Substitutions in a nanobody designed against an NlpC/P60 protein

A phenylalanine in a loop of the target lay at the heart of the site, within reach of both CDR1 and CDR2 of a 118-residue nanobody. The target was the NlpC/P60 domain-containing protein of Flavisolibacter tropicus. All structures and outcomes below were computed, and none came from an assay.

Target sequence: MSAAEVRKSYASEADYIERATGLQFKYSILLDTEVETLTNIELFNIIDDWIGTPYRLGGSTKSGIDCSAFMQVMYAGLFSMTLPRTSREQYNTVRPVSLTELKEGDLVFFSTRGRGVSHVGFYLQNNRFVHAGSSTGVTVSDLTDPYWAKHFLRAGRMEKTEVPTLVVNP

Starting nanobody: QVQLQESGGGLVQAGGSLRLSCAASGSIGRIVRMGWYRQAPGKEREFVAAIFENGLTSYADSVKGRFTISRDNAKNTVYLQMNSLKPEDTAVYYCAVTADDTEGQWYWGQGTQVTVSS

Predicted starting complex, target first:
Amino acid sequence: MSAAEVRKSYASEADYIERATGLQFKYSILLDTEVETLTNIELFNIIDDWIGTPYRLGGSTKSGIDCSAFMQVMYAGLFSMTLPRTSREQYNTVRPVSLTELKEGDLVFFSTRGRGVSHVGFYLQNNRFVHAGSSTGVTVSDLTDPYWAKHFLRAGRMEKTEVPTLVVNP
Amino acid sequence: QVQLQESGGGLVQAGGSLRLSCAASGSIGRIVRMGWYRQAPGKEREFVAAIFENGLTSYADSVKGRFTISRDNAKNTVYLQMNSLKPEDTAVYYCAVTADDTEGQWYWGQGTQVTVSS
């Protein structure tokens, strides 16, 4: 979802500006970064709508969501892309990317159960990612945290080989 | 097939230093993370430190400030500089890497013994 599309969903331009400013302030603190770096307002709008949602294996709603379903929510909302349902499928679909090339929107994969991929998050910036954690629900976490560093497998990028289905007749 | 060759272990007195090395070779994809784990007798294997391909590092609280992890990307080699060693650091130290393969599995070295005498 583009900035223009997010802006259209608000009752007025003033409401949008107030919301965007609030998101920038909140997420500059959570990501430990300057407000000027938070240019993708629609990204933070979606995250903020979901933050705190409880984890539920197999879940895909505000009453409970799992890690890969949350990636589906993010990609559908931001890129008009349909991701596969499971973290393993997502892991097998992405093109591996170097952490030196890591950018907002890339997926970060973890093995939390000792065998293959079992968890996925959406990379933001400054080593932060947002994900539906089994003990936390939807939250922002840090790749340098020993737990996430210990379980990290790889980063990957979804290739945009399919045209987004969002064709709008105004 | 990935092969990990650890070296640098040994016997050292408390307060001393050791430097561990681990070179990765064989048919390995792009290495995403290199790290060190350790296992003392009768204990579970525990995380010590990791370094990512972008230079980002993470340390267990028990070694922070005393151990430094580094890597030489040209040689596919990871190092662990261990200073101010304590008897509690006595363990078999294992090199571990992950690569960009689709299996998401760890590749482990054979381990090198570090013994810190009091």
């Amino acid at each position: 979802m583009s900035a223009a599309e997010v802006r259209k969903s608000y009752a007025s331009e003033a409401d949008y500006i107030e919301r965007a400013t609030g998101l920038q302030f909140k997420y500059s603190i959570l990501l430990d970064t300057e407000v000027e770096t938070l240019t993708n307002i629609e990204l933070f709008n979606i995250i903020d709508d979901w933050i705190g949602t409880p984890y539920r294996l197999g879940g895909s709603t505000k009453s409970g969501i799992d890690c890969s379903a949350f990636m589906q929510v993010m990609y559908a909302g931001l890129f008009s892309m349909t991701l596969p349902r499971t973290s393993r499928e997502q892991y097998n679909t992405v093109r591996p990317v170097s952490l030196t090339e890591l950018k907002e929107g890339d997926l970060v994969f973890f093995s939390t159960r000792g065998r293959g991929v079992s968890h996925v998050g959406f990379y933001l910036q400054n080593n932060r990612f947002v994900h539906a954690g089994s003990s936390t629900g939807v939250t922002v976490s840090d790749l340098t945290d020993p737990y996430w560093a210990k379980h990290f497998l790889r980063a990957g990028r979804m290739e945009k080989t399919e045209v987004p289905t969002l064709v709008v007749n105004p | 097939q990935v092969q990990l060759q650890e070296s640098g272990g040994g016997l050292v007195q408390a307060g001393g230093s050791l430097r561990l090395s681990c070179a990765a070779s064989g048919s390995i994809g792009r290495i995403v993370r290199m790290g060190w784990y350790r296992q003392a007798p009768g204990k579970e294997r525990e995380f010590v430190a990791a370094i990512f391909e972008n230079g980002l590092t993470s340390y267990a609280d028990s070694v922070k400030g005393r151990f430094t992890i580094s890597r030489d990307n040209a040689k596919n080699t990871v190092y662990l500089q261990m200073n101010s060693l304590k008897p509690e650091d006595t363990a078999v130290y294992y090199c571990a890497v992950t690569a960009d393969d689709t299996e998401g599995q760890w590749y482990w070295g054979q381990g090198t013994q570090v013994t810190v005498s009091s």

Residues were numbered sequentially along each chain, not by an antibody scheme. Every substitution was made in the binder, on the best design so far (the baseline).

Trial 1. Arg33 in CDR1 was changed to Leu. The arginine had hydrogen-bonded to the backbone of target Ala149, Lys150 and Phe152, and rested against Phe152. Per the prediction, the substitution appeared to compromise binding. Leucine kept the Phe152 contact but, lacking side-chain donors, lost the hydrogen bonds, which probably explained the decline.

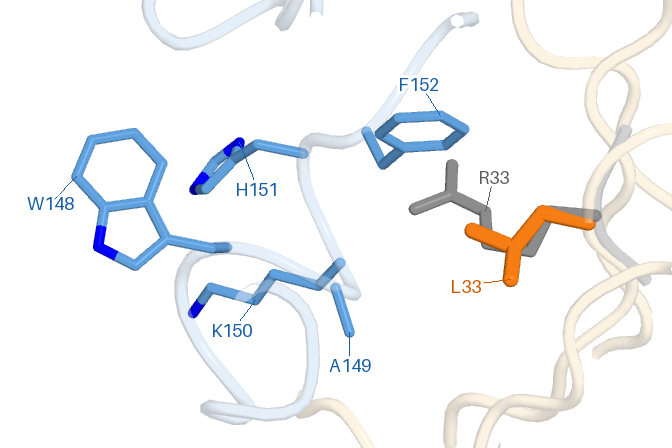
Arg33 to Leu near target Ala149, Lys150 and Phe152, with the old side chain gray, the new one orange and target residues blue. Each close-up shows one of several predicted models, with close polar atoms joined by dashes; the text counts only contacts that most of the models share.

Trial 2. Asn54 in CDR2, which lay against target Leu99 and Thr100, became Tyr. With this substitution, the binder was expected to bind far less tightly. No reliable complex emerged; the aromatic ring may have been too bulky beside this target loop.

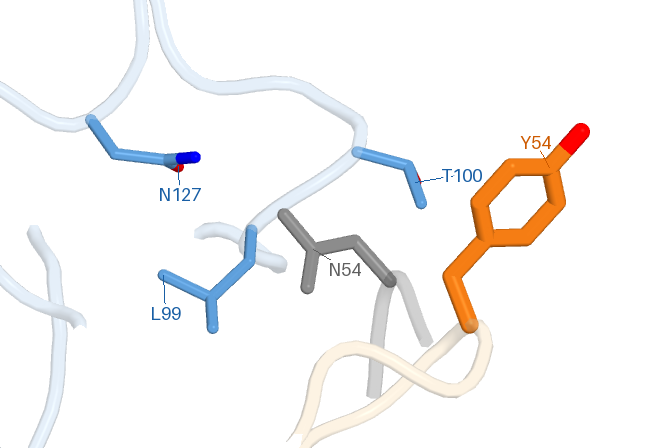
Asn54 to Tyr, with target Leu99, Thr100 and Asn127.

Trial 3. Arg30 to Trp in CDR1 was paired with Asp101 to Glu in CDR3. Arg30 had contacted target Ser98, and Asp101 had grazed target Arg154. The computed call was weaker binding. Trp30 spread across target Pro96, Val97 and Ser98, while Glu101 made no lasting contact. Binder Trp106 settled against target Lys150, but binder Arg33 lost its bond to that residue's backbone. The cost could not be assigned to either substitution.

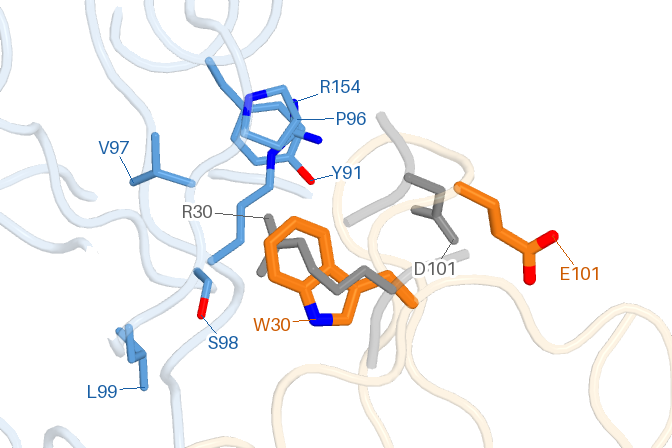
Arg30 to Trp and Asp101 to Glu, with target Tyr91, Pro96, Val97, Ser98 and Arg154.

Trial 4. Ser58 in CDR2, which sat against target Thr144 and hydrogen-bonded to its backbone, was changed to Asn. Per the model, this probably impaired recognition of the target severely. The binder could not be placed with confidence. Asparagine can also donate hydrogen bonds, but its longer side chain may not have fitted so close to the target backbone.

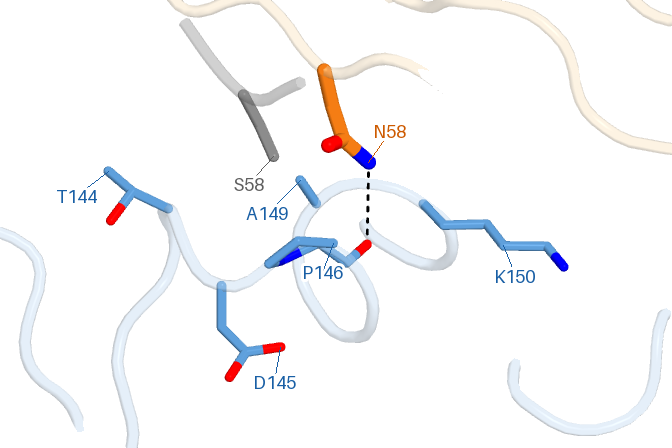
Ser58 to Asn, with target Thr144, Asp145 and Pro146.

Trial 5. Asp100 to Pro and Trp106 to Phe were made together in CDR3. The backbone of Asp100 had hydrogen-bonded to target Arg154, and Trp106 had only brushed target Lys150 and Phe152. Benchmarked against the baseline, the variant ranked far higher for predicted binding, and both substitutions were kept. Pro100 met target Pro96, and Phe106 lay against target His151 and Leu153. Binder Phe47 also gained contact with target Ala149, and binder Thr98 with target Leu153. A stiffer loop and a better-fitting ring were plausible causes, but neither substitution was tested alone.

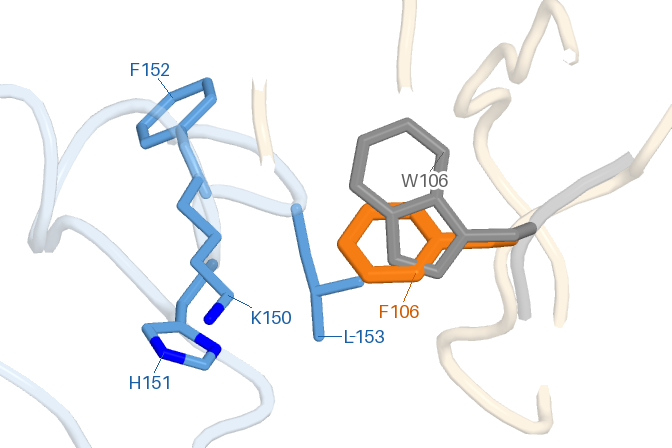
Trp106 to Phe, with target Lys150, His151, Phe152 and Leu153.

Trial 6. Gly55 in CDR2, which had no steady contact with the target, became Asp. Following this substitution, the modelled complex showed improved binding, and Asp55 joined the baseline. The aspartate also stayed clear of the target, so the contacts did not explain the gain.

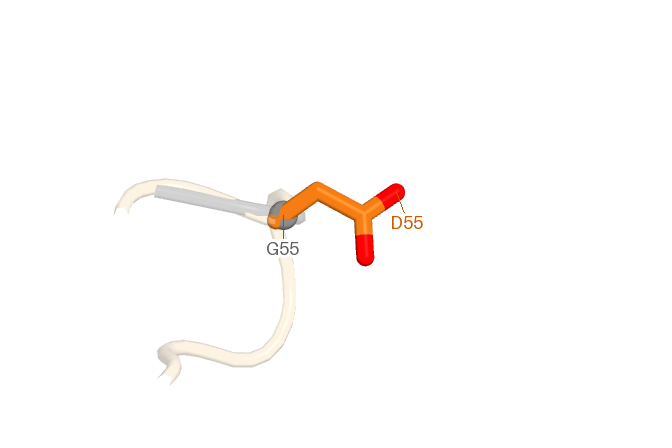
Gly55 to Asp, with no target residue close enough to be drawn.

Trial 7. Thr102 in CDR3, whose backbone hydrogen-bonded to target Tyr91, was changed to Glu. In the prediction, this appeared to compromise binding heavily. Glu102 only skimmed target Arg88, Tyr91 and Asn92, without that bond. Because the bond had come from the main chain, the longer, charged side chain may have acted by shifting the loop.

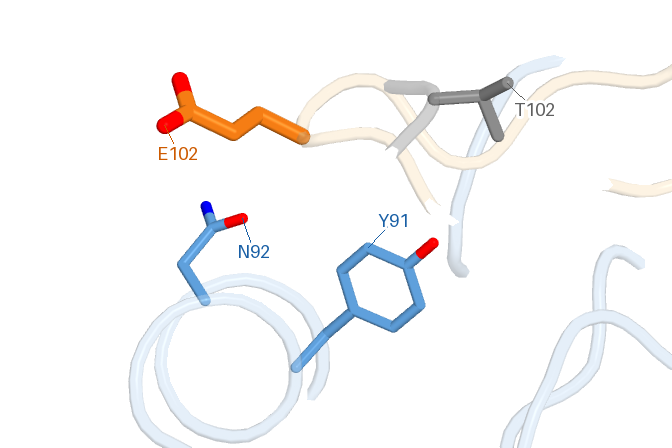
Thr102 to Glu near target Tyr91 and Asn92, with the old binder laid onto the new pose.

Trial 8. Glu53 in CDR2 became Tyr. The glutamate had rested on target Ser98 and Leu99 and hydrogen-bonded to the backbone of the latter. With Tyr53, the binder was expected to bind much less tightly. Its position on the target was left uncertain. A carboxylate suits a backbone NH group, and a rigid phenol probably could not reproduce that geometry.

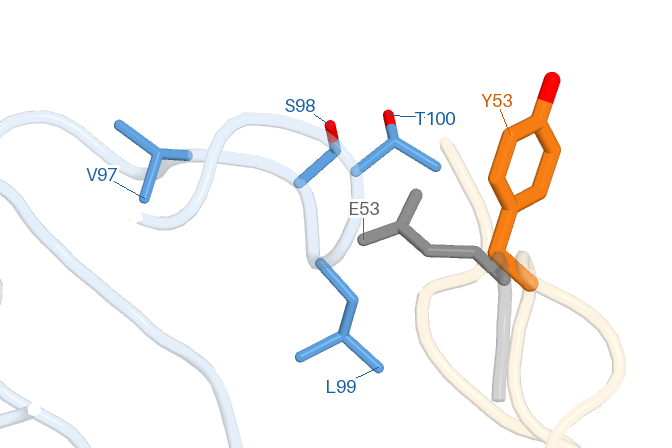
Glu53 to Tyr, with target Val97, Ser98, Leu99 and Thr100.

Trial 9. Arg33 to Phe was combined with Gly104 to Leu in CDR3. In this baseline, Arg33 bonded to the backbone of target Ala149 and touched Phe152, while Gly104 shared a main-chain hydrogen bond with target Gly116. The computed call was much weaker binding. No dependable structure of the complex resulted, and this trial alone could not separate the loss of arginine's donors from that of glycine's flexibility.

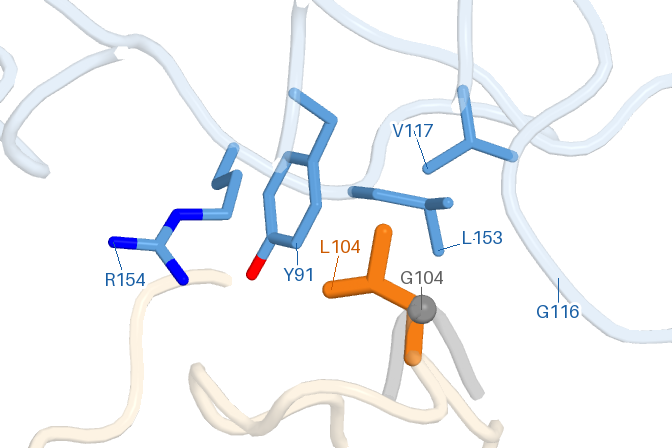
Gly104 to Leu, with target Tyr91, Gly116, Val117 and Arg154.

Trial 10. Val32 in CDR1, which lay against target Arg154, was changed to Ile. Per the model, this probably caused a large loss of target recognition. Ile32 still touched Arg154, but binder Pro100 parted from target Pro96. The added carbon may have crowded the neighbouring CDR3.

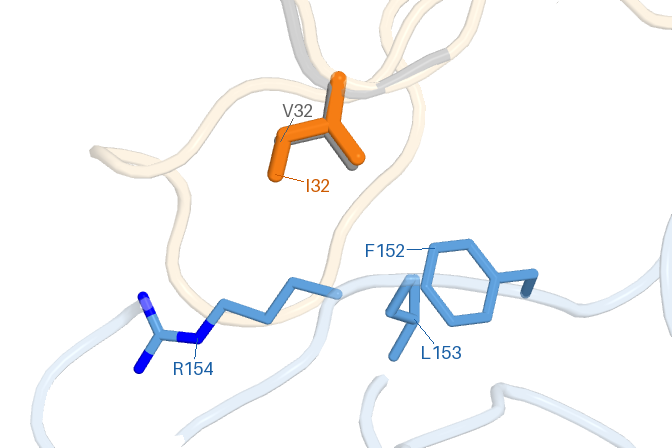
Val32 to Ile, with target Phe152, Leu153 and Arg154.

Trial 11. Arg30 to Ile was paired with Tyr59 to Leu in CDR2. Arg30 had touched target Ser98, and Tyr59 had lain at the fringe of target Pro146. Against the baseline, the variant ranked lower for predicted binding. Ile30 made no steady contact, Leu59 remained marginal, and binder Glu53 gained a hydrogen bond to target Ser98. Lost reach at position 30 may have mattered, but the two substitutions were not separated.

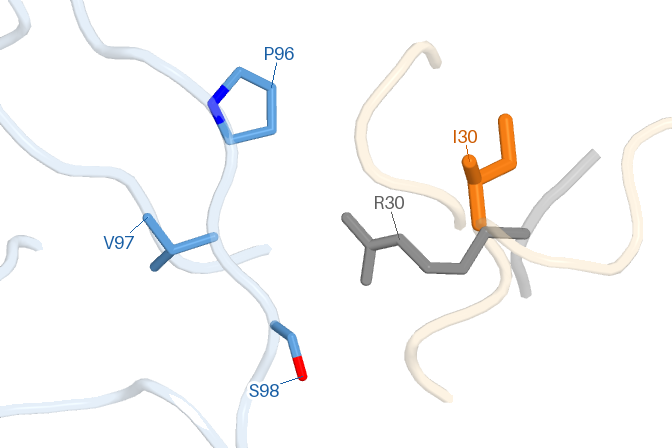
Arg30 to Ile, with target Pro96, Val97 and Ser98.

Trial 12. Arg33 to Phe was tried alone, again replacing the residue that bonded to the backbone of target Ala149 and touched Phe152. Following this substitution, the modelled complex showed greatly impaired binding. No credible placement was found. Phe33 alone therefore sufficed for a loss like that in trial 9, probably because its ring offered the target backbone no donor.

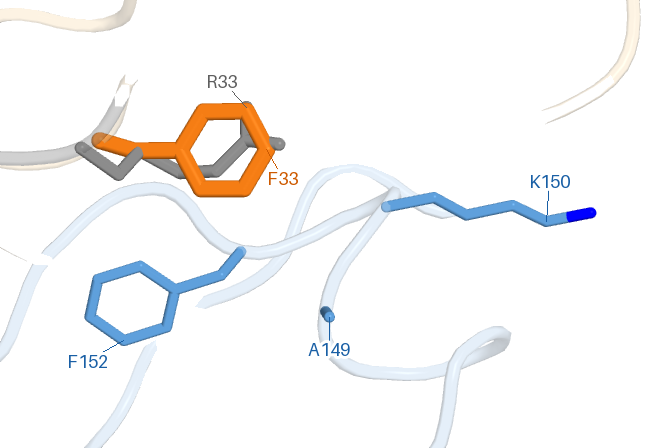
Arg33 to Phe, with target Ala149, Lys150 and Phe152.

Trial 13. Phe52 in CDR2, nestled against target Leu99, Ala149 and Phe152, became His. Per the prediction, this appeared to weaken binding sharply. The arrangement of the complex became uncertain. A smaller, more polar ring was probably a poor match for these nonpolar side chains.

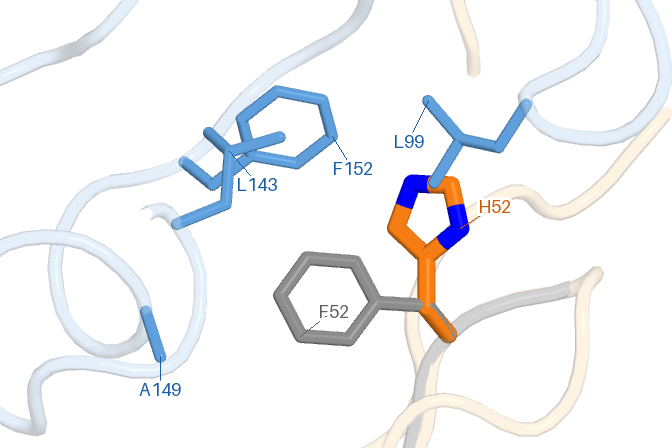
Phe52 to His near target Leu99, Leu143, Ala149 and Phe152, with the variant laid onto the earlier pose.

Trial 14. Glu103 in CDR3, which only grazed target Gly116, was changed to Thr. With Thr103, the binder was expected to bind far less tightly. The threonine made glancing contact with target Tyr91 and Gly116, too small a difference to explain the result.

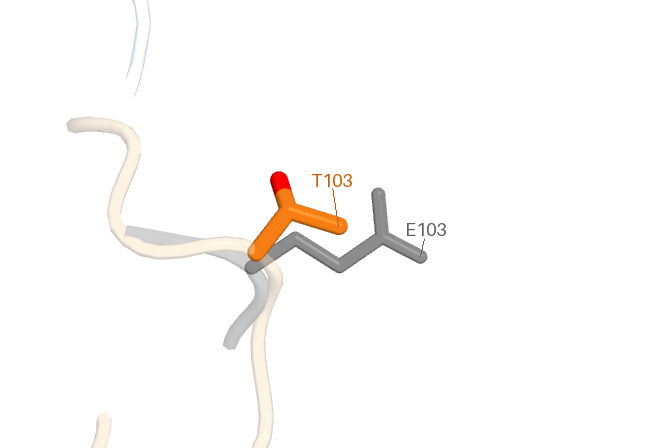
Glu103 to Thr, with no target residue close enough to be drawn.

Trial 15. Ala99 in CDR3, which had no lasting target contact, became Leu. The computed call was stronger binding, and the substitution was carried forward. The new leucine lightly touched target Tyr91 and Arg154. Binder Val32 gained contact with target Phe152, while binder Pro100 lost a backbone hydrogen bond to target Arg154. The benefit may have been indirect, through tighter packing of the binder's loops.

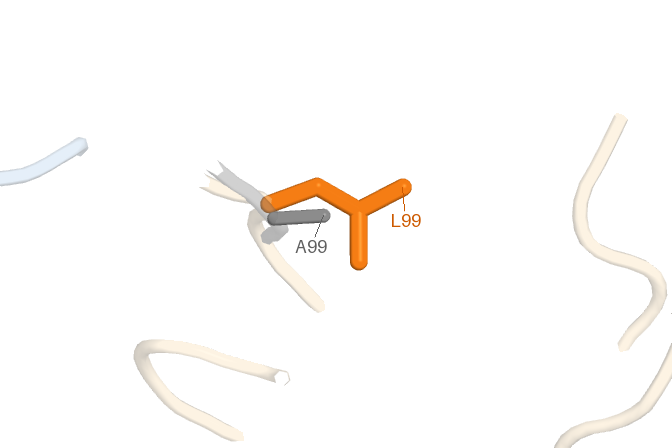
Binder Ala99 to Leu, with no target residue close enough to be drawn.

Trial 16. Gly104, whose backbone now hydrogen-bonded to target Tyr91, was changed to Met. Per the model, this probably impaired recognition markedly. Met104 lay against target Tyr91 and Val117, and binder Pro100 regained its bond to target Arg154. However, binder Arg33 left target Phe152, binder Pro100 left target Pro96, and binder Thr98 lost its bond to the backbone of target Leu153. Accommodating a side chain here seemed to disturb the wider interface.

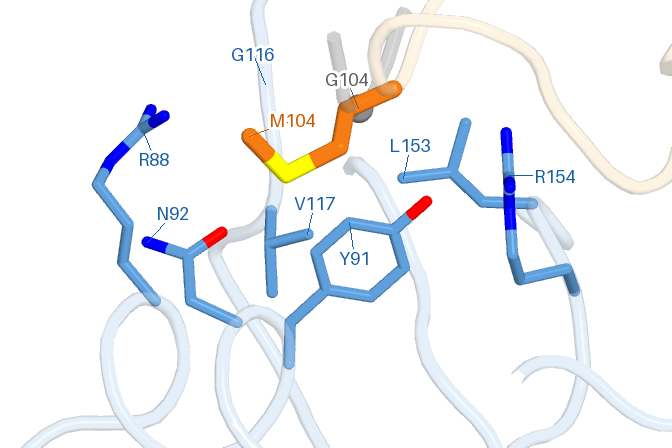
Gly104 to Met, with target Tyr91, Gly116, Val117, Leu153 and Arg154.

Trial 17. Arg33, still bonded to the backbone of target Ala149 and resting on Phe152, became Glu. Benchmarked against the baseline, the variant ranked far lower for predicted binding. No trustworthy complex was obtained. Like leucine and phenylalanine, charged glutamate cannot donate to backbone carbonyls, and it may also have repelled them.

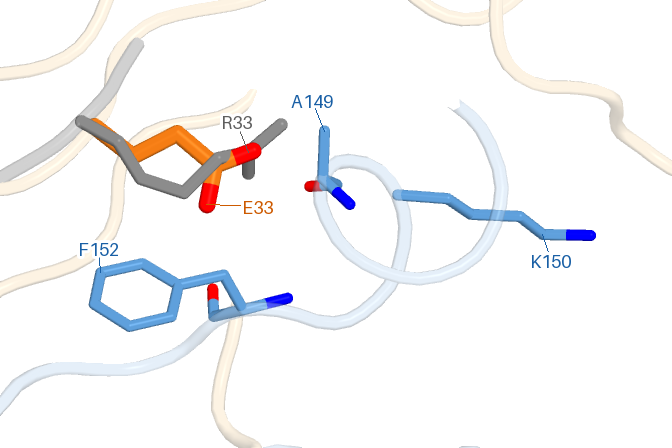
Arg33 to Glu near target Ala149, Lys150 and Phe152, with the variant laid onto the earlier pose.

The best design was that of trial 15, carrying Gly55 to Asp, Ala99 to Leu, Asp100 to Pro and Trp106 to Phe. Its interface was modelled with confidence, and its predicted binding far surpassed that of the starting nanobody.

Final nanobody: QVQLQESGGGLVQAGGSLRLSCAASGSIGRIVRMGWYRQAPGKEREFVAAIFENDLTSYADSVKGRFTISRDNAKNTVYLQMNSLKPEDTAVYYCAVTLPDTEGQFYWGQGTQVTVSS

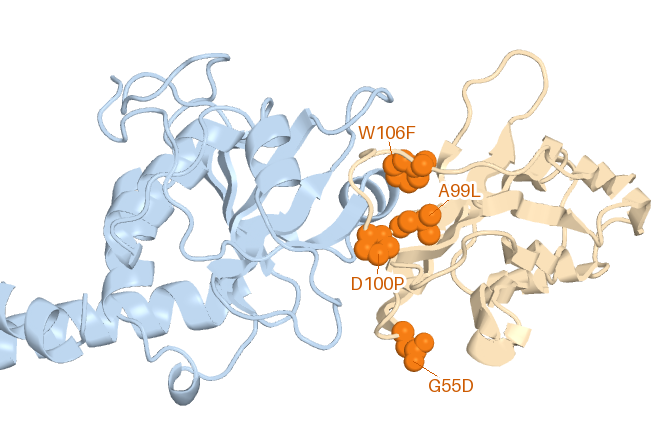
The final complex, with the target pale blue, the binder pale orange and side chains that differ from the start as orange spheres.

Against this target, the predictions favored Arg33 as a donor to the backbone around target Ala149, and the nonpolar ring of Phe52 against target Leu99, Ala149 and Phe152. In CDR2 they also favored Glu53 and a compact Asn54 beside target Leu99, and a small Ser58 at target Thr144. Framework Tyr37 and Phe47 contacted target Lys150 but were never varied. In CDR3, the preferred design placed nonpolar rings, Pro100 and Phe106, against target Pro96 and Leu153 respectively, and retained Thr102, Glu103 and Gly104. Binder Asp55 and Leu99 were favored despite little or no target contact.

The predictions argued against removing the donors at binder position 33, making position 52 more polar, or adding bulk at positions 32, 53, 54, 58 and 104, even where a larger side chain reached more of the target.